The target is a DUF3081 family protein: MDNKLTIKEFLRVFDCVRSSGKLLDNRYVLDEISAWHDYDGYTCWLGYKDVTVTLMFHGSLKIEFDKSSNYSDFTNQCLAMITANHSVKES

The starting antibody Fv, numbered sequentially along each chain: VH: EVQLVESGAEVKKPGASVKVSCKASGYTVGDYELTWVRQAPGQGLEWMGWILSKRGLINYAQRLQGRVTMTTDTSTSTAYMELRSLRSDDTAVYYCARSPTLIEFIRPDTFFPWGQGTLVTVSS VL: DIQMTQSPSSLSASVGDRVTITCRASQSDNSIYNWYQQKPGKAPKLLISAAFFLQSGVPSRFSGSGSGTDFTLTISSLQPDDFATYYCQQDYNGTLTFGQGTKLEIK

Predicted structure:
Amino acid sequence: MDNKLTIKEFLRVFDCVRSSGKLLDNRYVLDEISAWHDYDGYTCWLGYKDVTVTLMFHGSLKIEFDKSSNYSDFTNQCLAMITANHSVKES
Amino acid sequence: EVQLVESGAEVKKPGASVKVSCKASGYTVGDYELTWVRQAPGQGLEWMGWILSKRGLINYAQRLQGRVTMTTDTSTSTAYMELRSLRSDDTAVYYCARSPTLIEFIRPDTFFPWGQGTLVTVSS
Amino acid sequence: DIQMTQSPSSLSASVGDRVTITCRASQSDNSIYNWYQQKPGKAPKLLISAAFFLQSGVPSRFSGSGSGTDFTLTISSLQPDDFATYYCQQDYNGTLTFGQGTKLEIK
Repeated sequence: MDNKLTIKEFLRVFDCVRSSGKLLDNRYVLDEISAWHDYDGYTCWLGYKDVTVTLMFHGSLKIEFDKSSNYSDFTNQCLAMITANHSVKES
Repeated sequence: EVQLVESGAEVKKPGASVKVSCKASGYTVGDYELTWVRQAPGQGLEWMGWILSKRGLINYAQRLQGRVTMTTDTSTSTAYMELRSLRSDDTAVYYCARSPTLIEFIRPDTFFPWGQGTLVTVSS
Repeated sequence: DIQMTQSPSSLSASVGDRVTITCRASQSDNSIYNWYQQKPGKAPKLLISAAFFLQSGVPSRFSGSGSGTDFTLTISSLQPDDFATYYCQQDYNGTLTFGQGTKLEIK
């Protein structure tokens, strides 16, 4: 049974990590969640321990992990991050 | 400044084909996804398809599959949409639009232009 | 496969009113939802991307919310420039579907 991260949740977490995270080796990191994209912005990733979630443009999420406990931790942290940063402002 | 300029209005007979051009300035048309949308008079928006030439990706609306071809010419920075076997219910304004990337989707920092629209009238 | 139903199909409102337009998808799979504004004789304009992100140059009185199958566009205090037709749009694995539109008119 997967607790599926939705594309909307992915994008909101991605935005939070890029907005508030620190840039390390071409990846933004916030609360152990990393966010990066390819050279043209049509593929985006979120990373957390052994969890990698890939969003392709127009596509579905591809979720990869070895330990399901890491994926559960990841999804809980993602939801907490979105809730804590609900009042995202336009620039 | 990024702009999309479409070709002029067309009057066609049923059974003919139309090829609408969409010239991009301020960027190279094949580097970003381009979406085609049409709107019949007094009606809503209908998605026709999109093309992302840089990645070799195209997707057409199912109801138009087999009748539509979308291409780009990077040397002239022009996209084309060809619709074949025209019918009277293909009468519409045809728009091209530059679609945002995923990054631009979240925090857009540029303008996403639409063409001015091309009226194609199909009548006997 | 996925159908987008907007309501209302038309709406009359006064300047200063709070306006809410809703969009329902027949299935809430992993999809991207956008909102567009279109004025007569003009091309559509993207207002809200991914049901949440306000586009550059769009006034802050516009907002998007919702989850699952139900999404809303809200105009907190209607201005004269806001009288237009509004479309929701779903992107499901690269297949795009527009709602039928909501025409917002001056009372």

All structures and binding outcomes here are computed predictions, not measurements.

Problem: Does VH I103E + VL A50W + VL L54R push predicted affinity up or down?

Solution: Far down, so the starting design remains the reference. In CDR-H3, VH Ile103 packs against target Phe14, His37, Gly41 and Cys44. Glutamate gains a salt bridge to target Arg18 but gives up Phe14 and Cys44. In CDR-L2, VL Trp50 adds bulk against target Ile7 and Leu11, and VL Arg54 hydrogen-bonds to target Glu90's backbone. Lost hydrophobic packing or crowding may outweigh these gains.

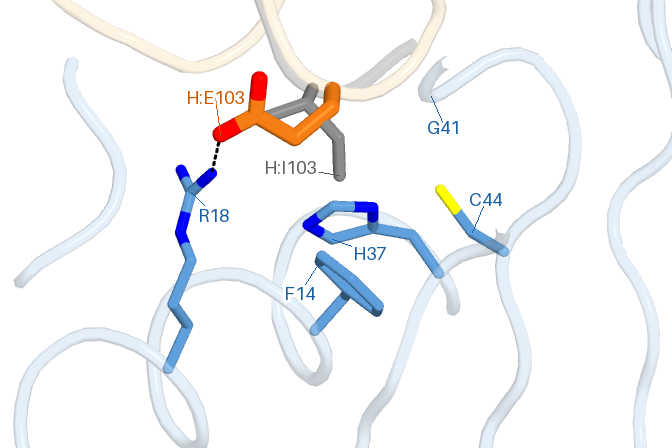
VH I103E near target Phe14, Arg18 and His37, with the old side chain gray, the new orange and the target blue. Throughout, dashed lines are the polar contacts of just the one model drawn; some don't hold up in repeat predictions, and the text doesn't count them.

Problem: Does VH R107K + VL N30A weaken or strengthen the modelled grip?

Solution: Neither, and the reference stays. VH Lys107 drops arginine's salt bridge to target Asp15, while VL Ala30 only brushes target Ile7, where asparagine packed. Both contacts seem dispensable here.

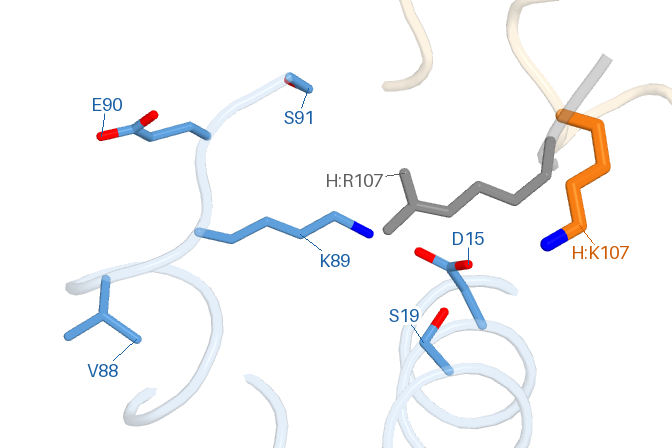
VH R107K near target Asp15.

Problem: Is VH R107D + VL S31I predicted to outperform the reference?

Solution: No, it is on par and is not kept. Reversing the charge at VH 107 removes the bridge to target Asp15, again suggesting that it matters little. Either side chain at VL 31 merely grazes target Ile7.

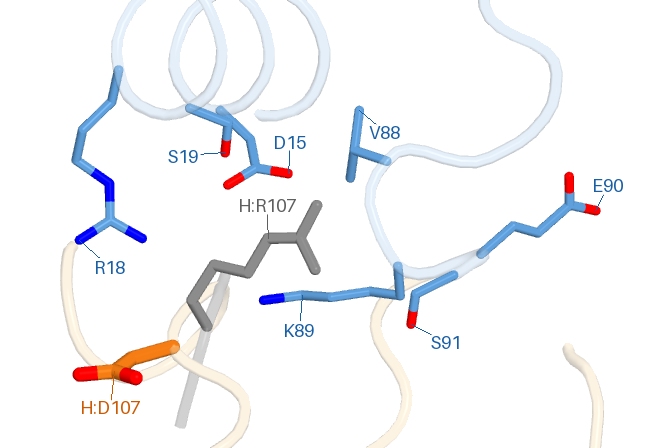
VH R107D near target Asp15 and Arg18.

Problem: Is VH T101S + VL N30F + VL Y92W expected to enhance or reduce affinity?

Solution: To reduce it, so the step is discarded. VH Ser101 keeps threonine's contacts with target Gly41 and Tyr42. VL Phe30 meets target Lys4 instead of Ile7, and VL Trp92 loses a faint touch on target His58. The larger rings may fit poorly.

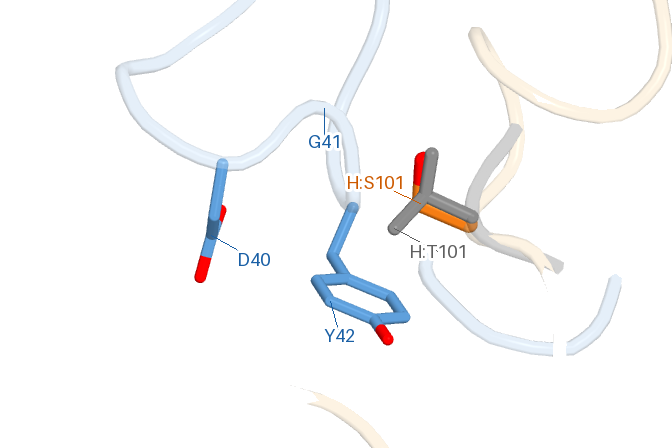
VH T101S near target Gly41 and Tyr42.

Problem: In the model, does VH Y32R + VL D29S tighten or loosen the complex?

Solution: It tightens it, and this becomes the reference. In CDR-H1, VH Arg32 hydrogen-bonds to target Tyr42, which the old tyrosine scarcely reached. VL 29 has no lasting contact either way. The new bond may help, though the replacements are not separated.

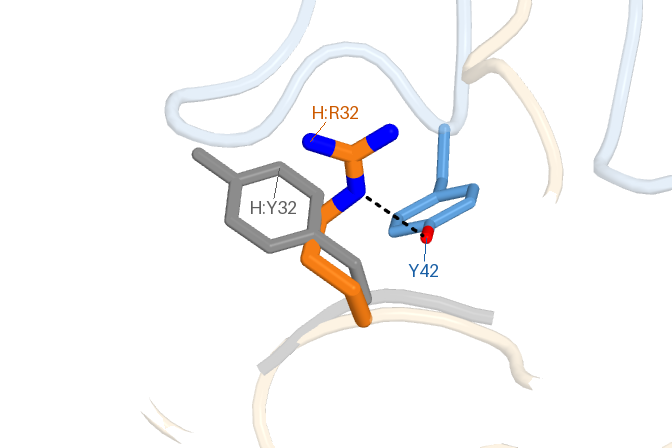
VH Y32R near target Tyr42.

Problem: Does VH T101N + VH R107D move predicted affinity up or down?

Solution: Neither, it seems, and the reference holds. VH Asn101 adds a hydrogen bond to target Asp40's backbone. Possibly offsetting this, VH Arg32's bond disappears, as do the salt bridges from VH 107 to target Asp15 and VH Lys54 to target Asp40.

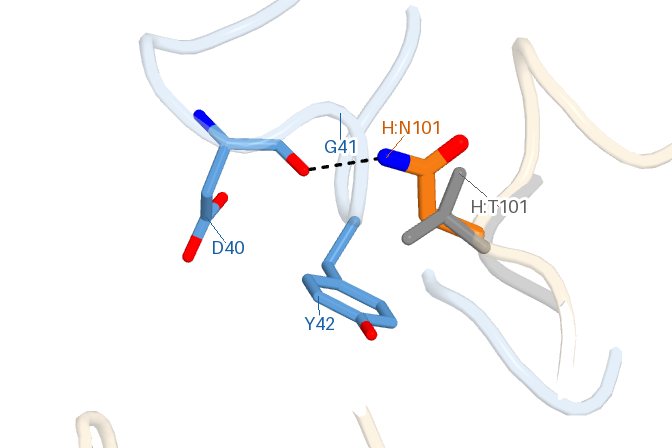
VH T101N near target Asp40, Gly41 and Tyr42.

Problem: Does VH I106D + VL N30E + VL F53V strengthen or weaken the modelled grip?

Solution: It weakens it and is dropped. VH Ile106 and VL Phe53 cover the target helix at Leu11 and Asp15, and their replacements both let go. VL Glu30 loses asparagine's hydrogen bond to target Ile7's backbone, and the binder shifts position. Uncovering the helix plausibly contributes.

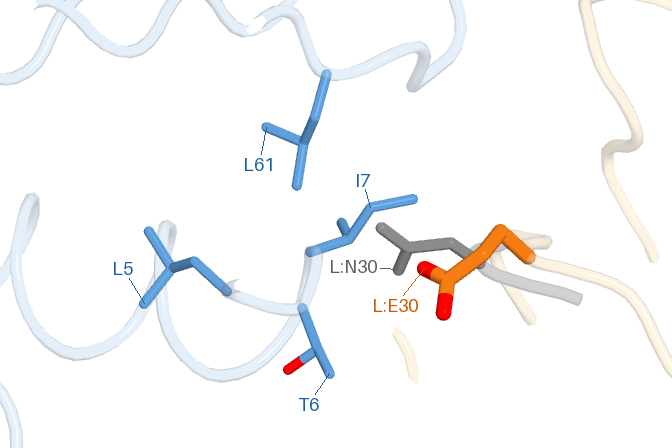
VL N30E near target Thr6 and Ile7.

Problem: Is VH D31Y + VH I106E + VL D91H predicted to beat the reference?

Solution: No, it falls far short and is rejected. VH Glu106 pairs with target Arg18, but abandons Leu11 and Phe14 and brings negative charge close to Asp15, a likely penalty. VL His91 keeps aspartate's hydrogen bond to target His58 without the packing. VH 31 stays peripheral.

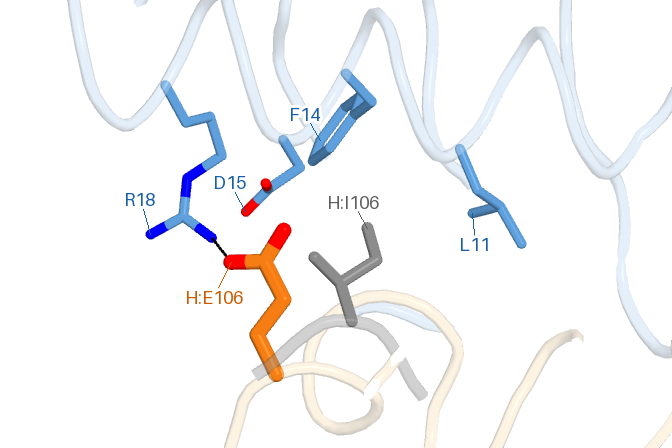
VH I106E near target Leu11, Phe14, Asp15 and Arg18.

Problem: Is VH T101N + VH F105L expected to be affinity-enhancing or affinity-reducing?

Solution: Enhancing, and it becomes the reference. VH Asn101 again bonds to target Asp40's backbone, while VH Leu105 lightly touches target Leu11, where phenylalanine had no stable contact. VL Asn93 gains a backbone bond to target His58. Since T101N gave no net gain alongside R107D, its benefit may depend on the accompanying replacement.

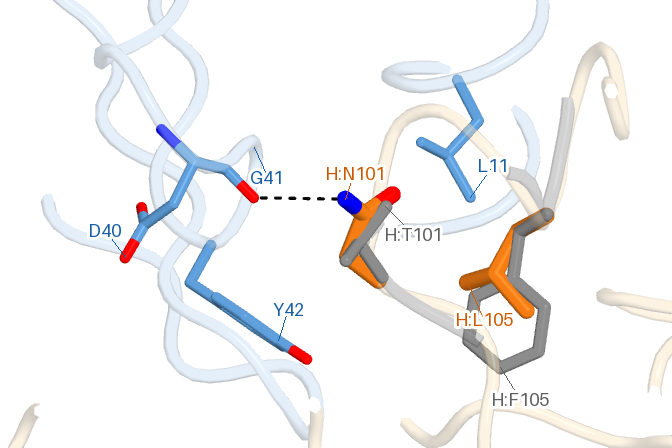
VH T101N + VH F105L near target Leu11, Asp40, Gly41 and Tyr42.

Problem: Does VH I103V + VL G94N tighten or loosen the modelled complex?

Solution: Neither, so the reference stands. The shorter VH Val103 retains target His37 but loses Phe14 and Cys44. In CDR-L3, VL Asn94 turns a faint contact with target His58 into packing and a backbone bond, perhaps compensating.

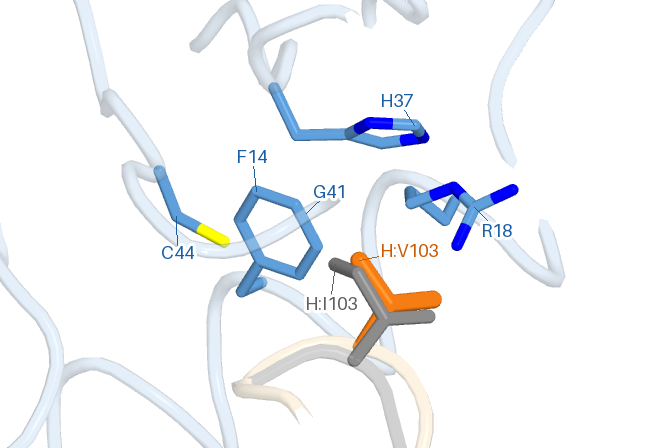
VH I103V near target Phe14, His37 and Cys44.

Problem: Which way does VH I106S + VL L54Y push predicted affinity?

Solution: Down, and it is set aside. Small, polar VH Ser106 loses target Leu11 and Phe14, while VL Tyr54 gains only a glancing contact with target Lys89. As with the acidic replacements, VH 106 seems to miss its hydrophobic bulk.

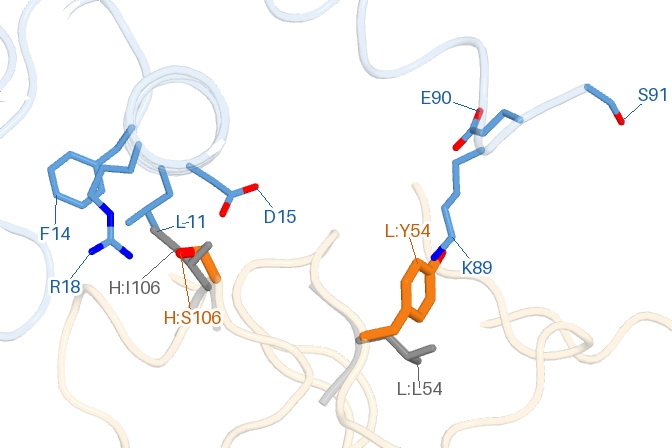
VH I106S + VL L54Y near target Leu11, Phe14, Asp15 and Lys89.

Problem: Does VH L57N + VL Y92I weaken or strengthen the predicted grip?

Solution: The grip is essentially unchanged, as is the reference. In CDR-H2, VH Asn57 gives up leucine's packing on target Phe57, and VL Ile92 loses slight contact with target His58. VH Leu105 and VL Ile32 pick up target Phe57, which may cushion the loss.

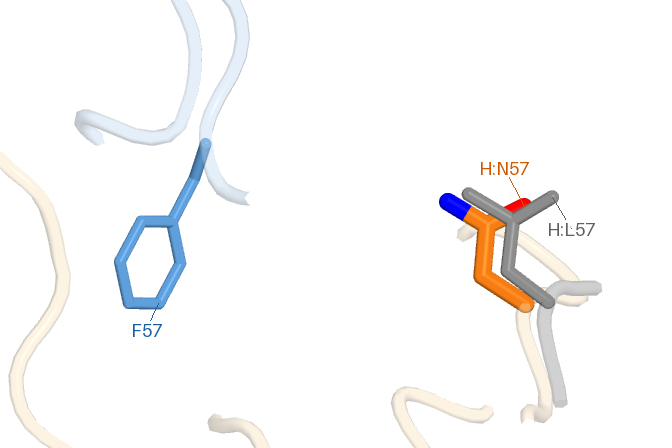
VH L57N near target Phe57.

Problem: Does VH L102V + VL D91E outperform the reference in predicted binding?

Solution: No, it underperforms and is dropped. VH Val102 keeps the backbone bond to target Gly41 but loses leucine's reach to target Thr43, Met56 and Phe57. VL Glu91 preserves aspartate's contacts with target His58, so an underfilled pocket is the more visible suspect.

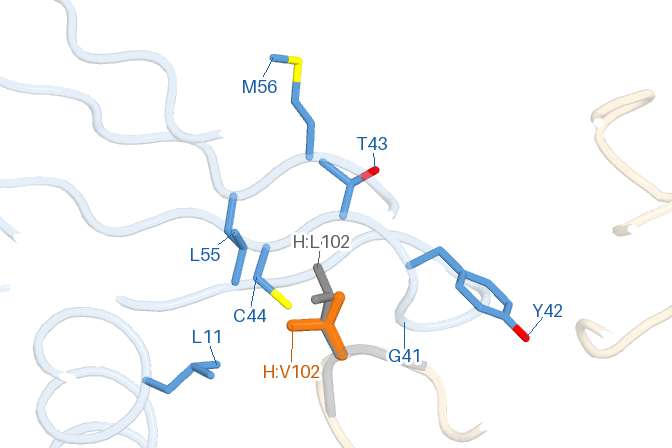
VH L102V near target Gly41, Tyr42, Cys44 and Leu55.

Problem: Is VH E33H + VL D91Y expected to raise or lower affinity?

Solution: To lower it, leaving the reference in place. Both original acids hydrogen-bond to target His58. VH His33 turns toward target Tyr42, while VL Tyr91 packs on His58 but bonds to target Phe57's backbone instead. The histidine probably favors acidic partners.

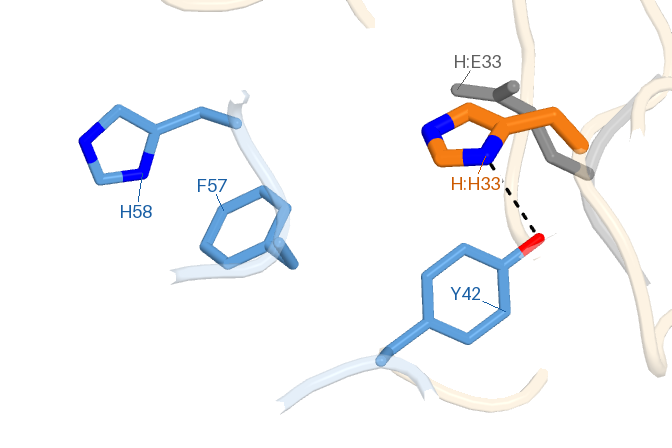
VH E33H near target Tyr42, Phe57 and His58.

Problem: In the model, does VH R55N + VH R107D + VH F112V loosen or tighten the complex?

Solution: It tightens it, giving a new reference. VH 55 loses salt bridges to target Asp38 and Asp40, VH 107 loses its bridge to target Asp15, and VH 112 stays out of contact. Meanwhile VH Arg32 regains target Tyr42, VH Lys54 regains target Asp40, and VL Gly94 bonds to target His58's backbone. The replacements' own contacts do not explain the gain.

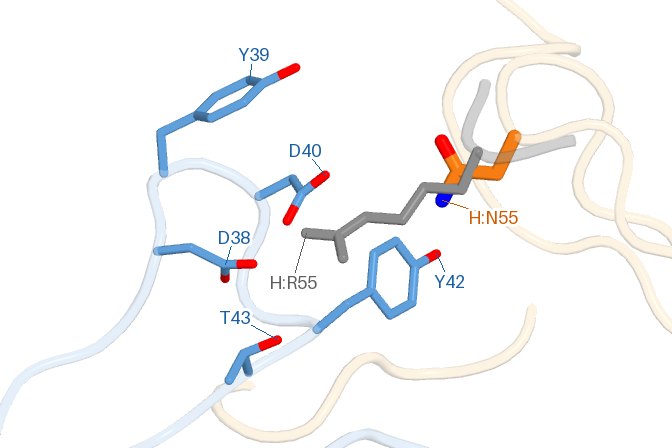
VH R55N near target Asp38 and Asp40.

Problem: Does VH E33N + VH I103T + VL N93F send predicted affinity up or down?

Solution: Down, so it is not kept. VH Asn33 still hydrogen-bonds to target His58, but without a charge, and the more polar VH Thr103 loses target Phe14. Either may outweigh VL Phe93's new packing on target Gly59 and Ser60.

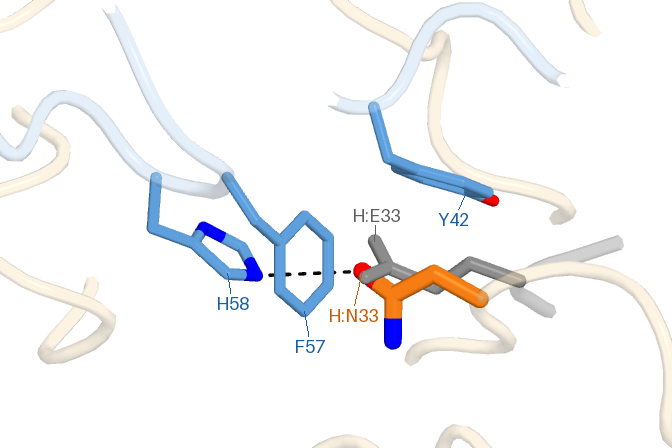
VH E33N near target Tyr42, Phe57 and His58.

Problem: Does VH R32Y + VH L102F strengthen or weaken the modelled grip?

Solution: It weakens it and is discarded. Restoring VH Tyr32 removes the hydrogen bond to target Tyr42. VH Phe102 keeps most of leucine's contacts, trading target Thr43 for Met56. The lost bond or the ring's fit could be responsible.

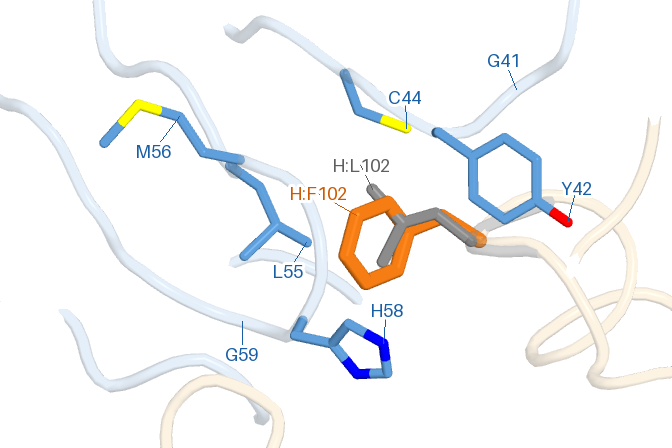
VH L102F near target Tyr42, Cys44, Leu55 and Met56.

Problem: Is VH I103F + VL L96F predicted to outperform the reference?

Solution: No, it does far worse and is rejected. VH Phe103 touches target His37 and Gly41 but loses Phe14. VL Phe96 presses on target His58, which leucine only grazed, and VL Gly94's backbone bond there vanishes. Either ring may be too bulky.

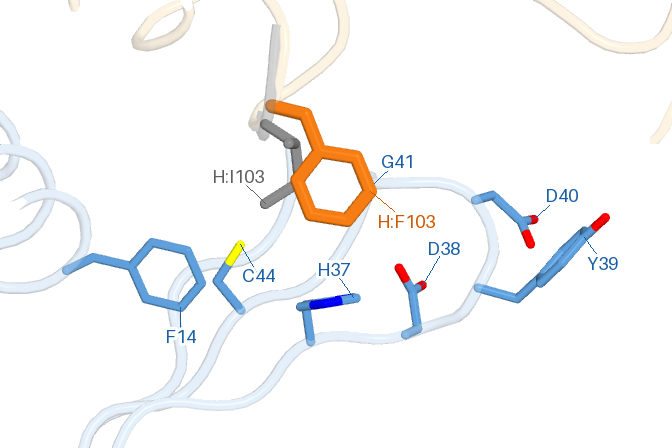
VH I103F near target Phe14, His37 and Gly41.

The best design carries VH Y32R + R55N + T101N + F105L + R107D + F112V and VL D29S, and is predicted to bind far better than the start: VH: EVQLVESGAEVKKPGASVKVSCKASGYTVGDRELTWVRQAPGQGLEWMGWILSKNGLINYAQRLQGRVTMTTDTSTSTAYMELRSLRSDDTAVYYCARSPNLIELIDPDTFVPWGQGTLVTVSS VL: DIQMTQSPSSLSASVGDRVTITCRASQSSNSIYNWYQQKPGKAPKLLISAAFFLQSGVPSRFSGSGSGTDFTLTISSLQPDDFATYYCQQDYNGTLTFGQGTKLEIK

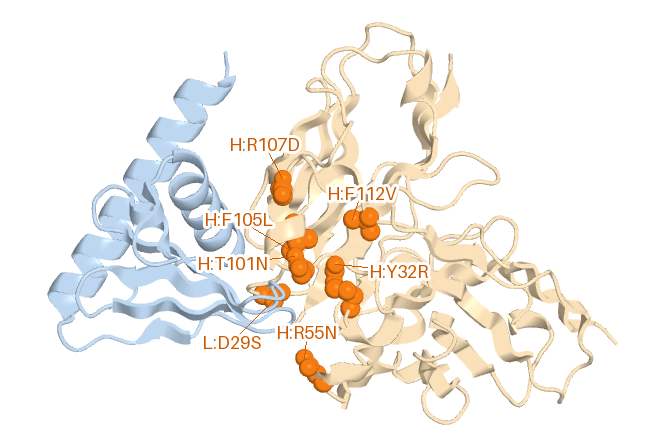
The final complex, with the target pale blue, the binder pale orange and side chains that differ from the start as orange spheres.

The predictions favor an aliphatic CDR-H3 core: VH Leu102 against target Tyr42, Cys44, Leu55 and Phe57, VH Ile103 (or perhaps valine) against target His37 and nearby Phe14, and VH Ile106 against target Leu11 and Phe14. VL Phe53 adds aromatic cover on the same helix. Around this core they favor acids at VH 33 and VL 91 for target His58, and hydrogen-bond donors at VH 32 and VH 101 for target Tyr42 and the Asp40 backbone.

They disfavor polar or charged side chains at VH 103 and 106, even with a salt bridge to target Arg18, and aromatic rings at VH 102 and 103. The salt bridges from VH 55 and 107 appear dispensable. Because every step combines replacements, these preferences remain inferences.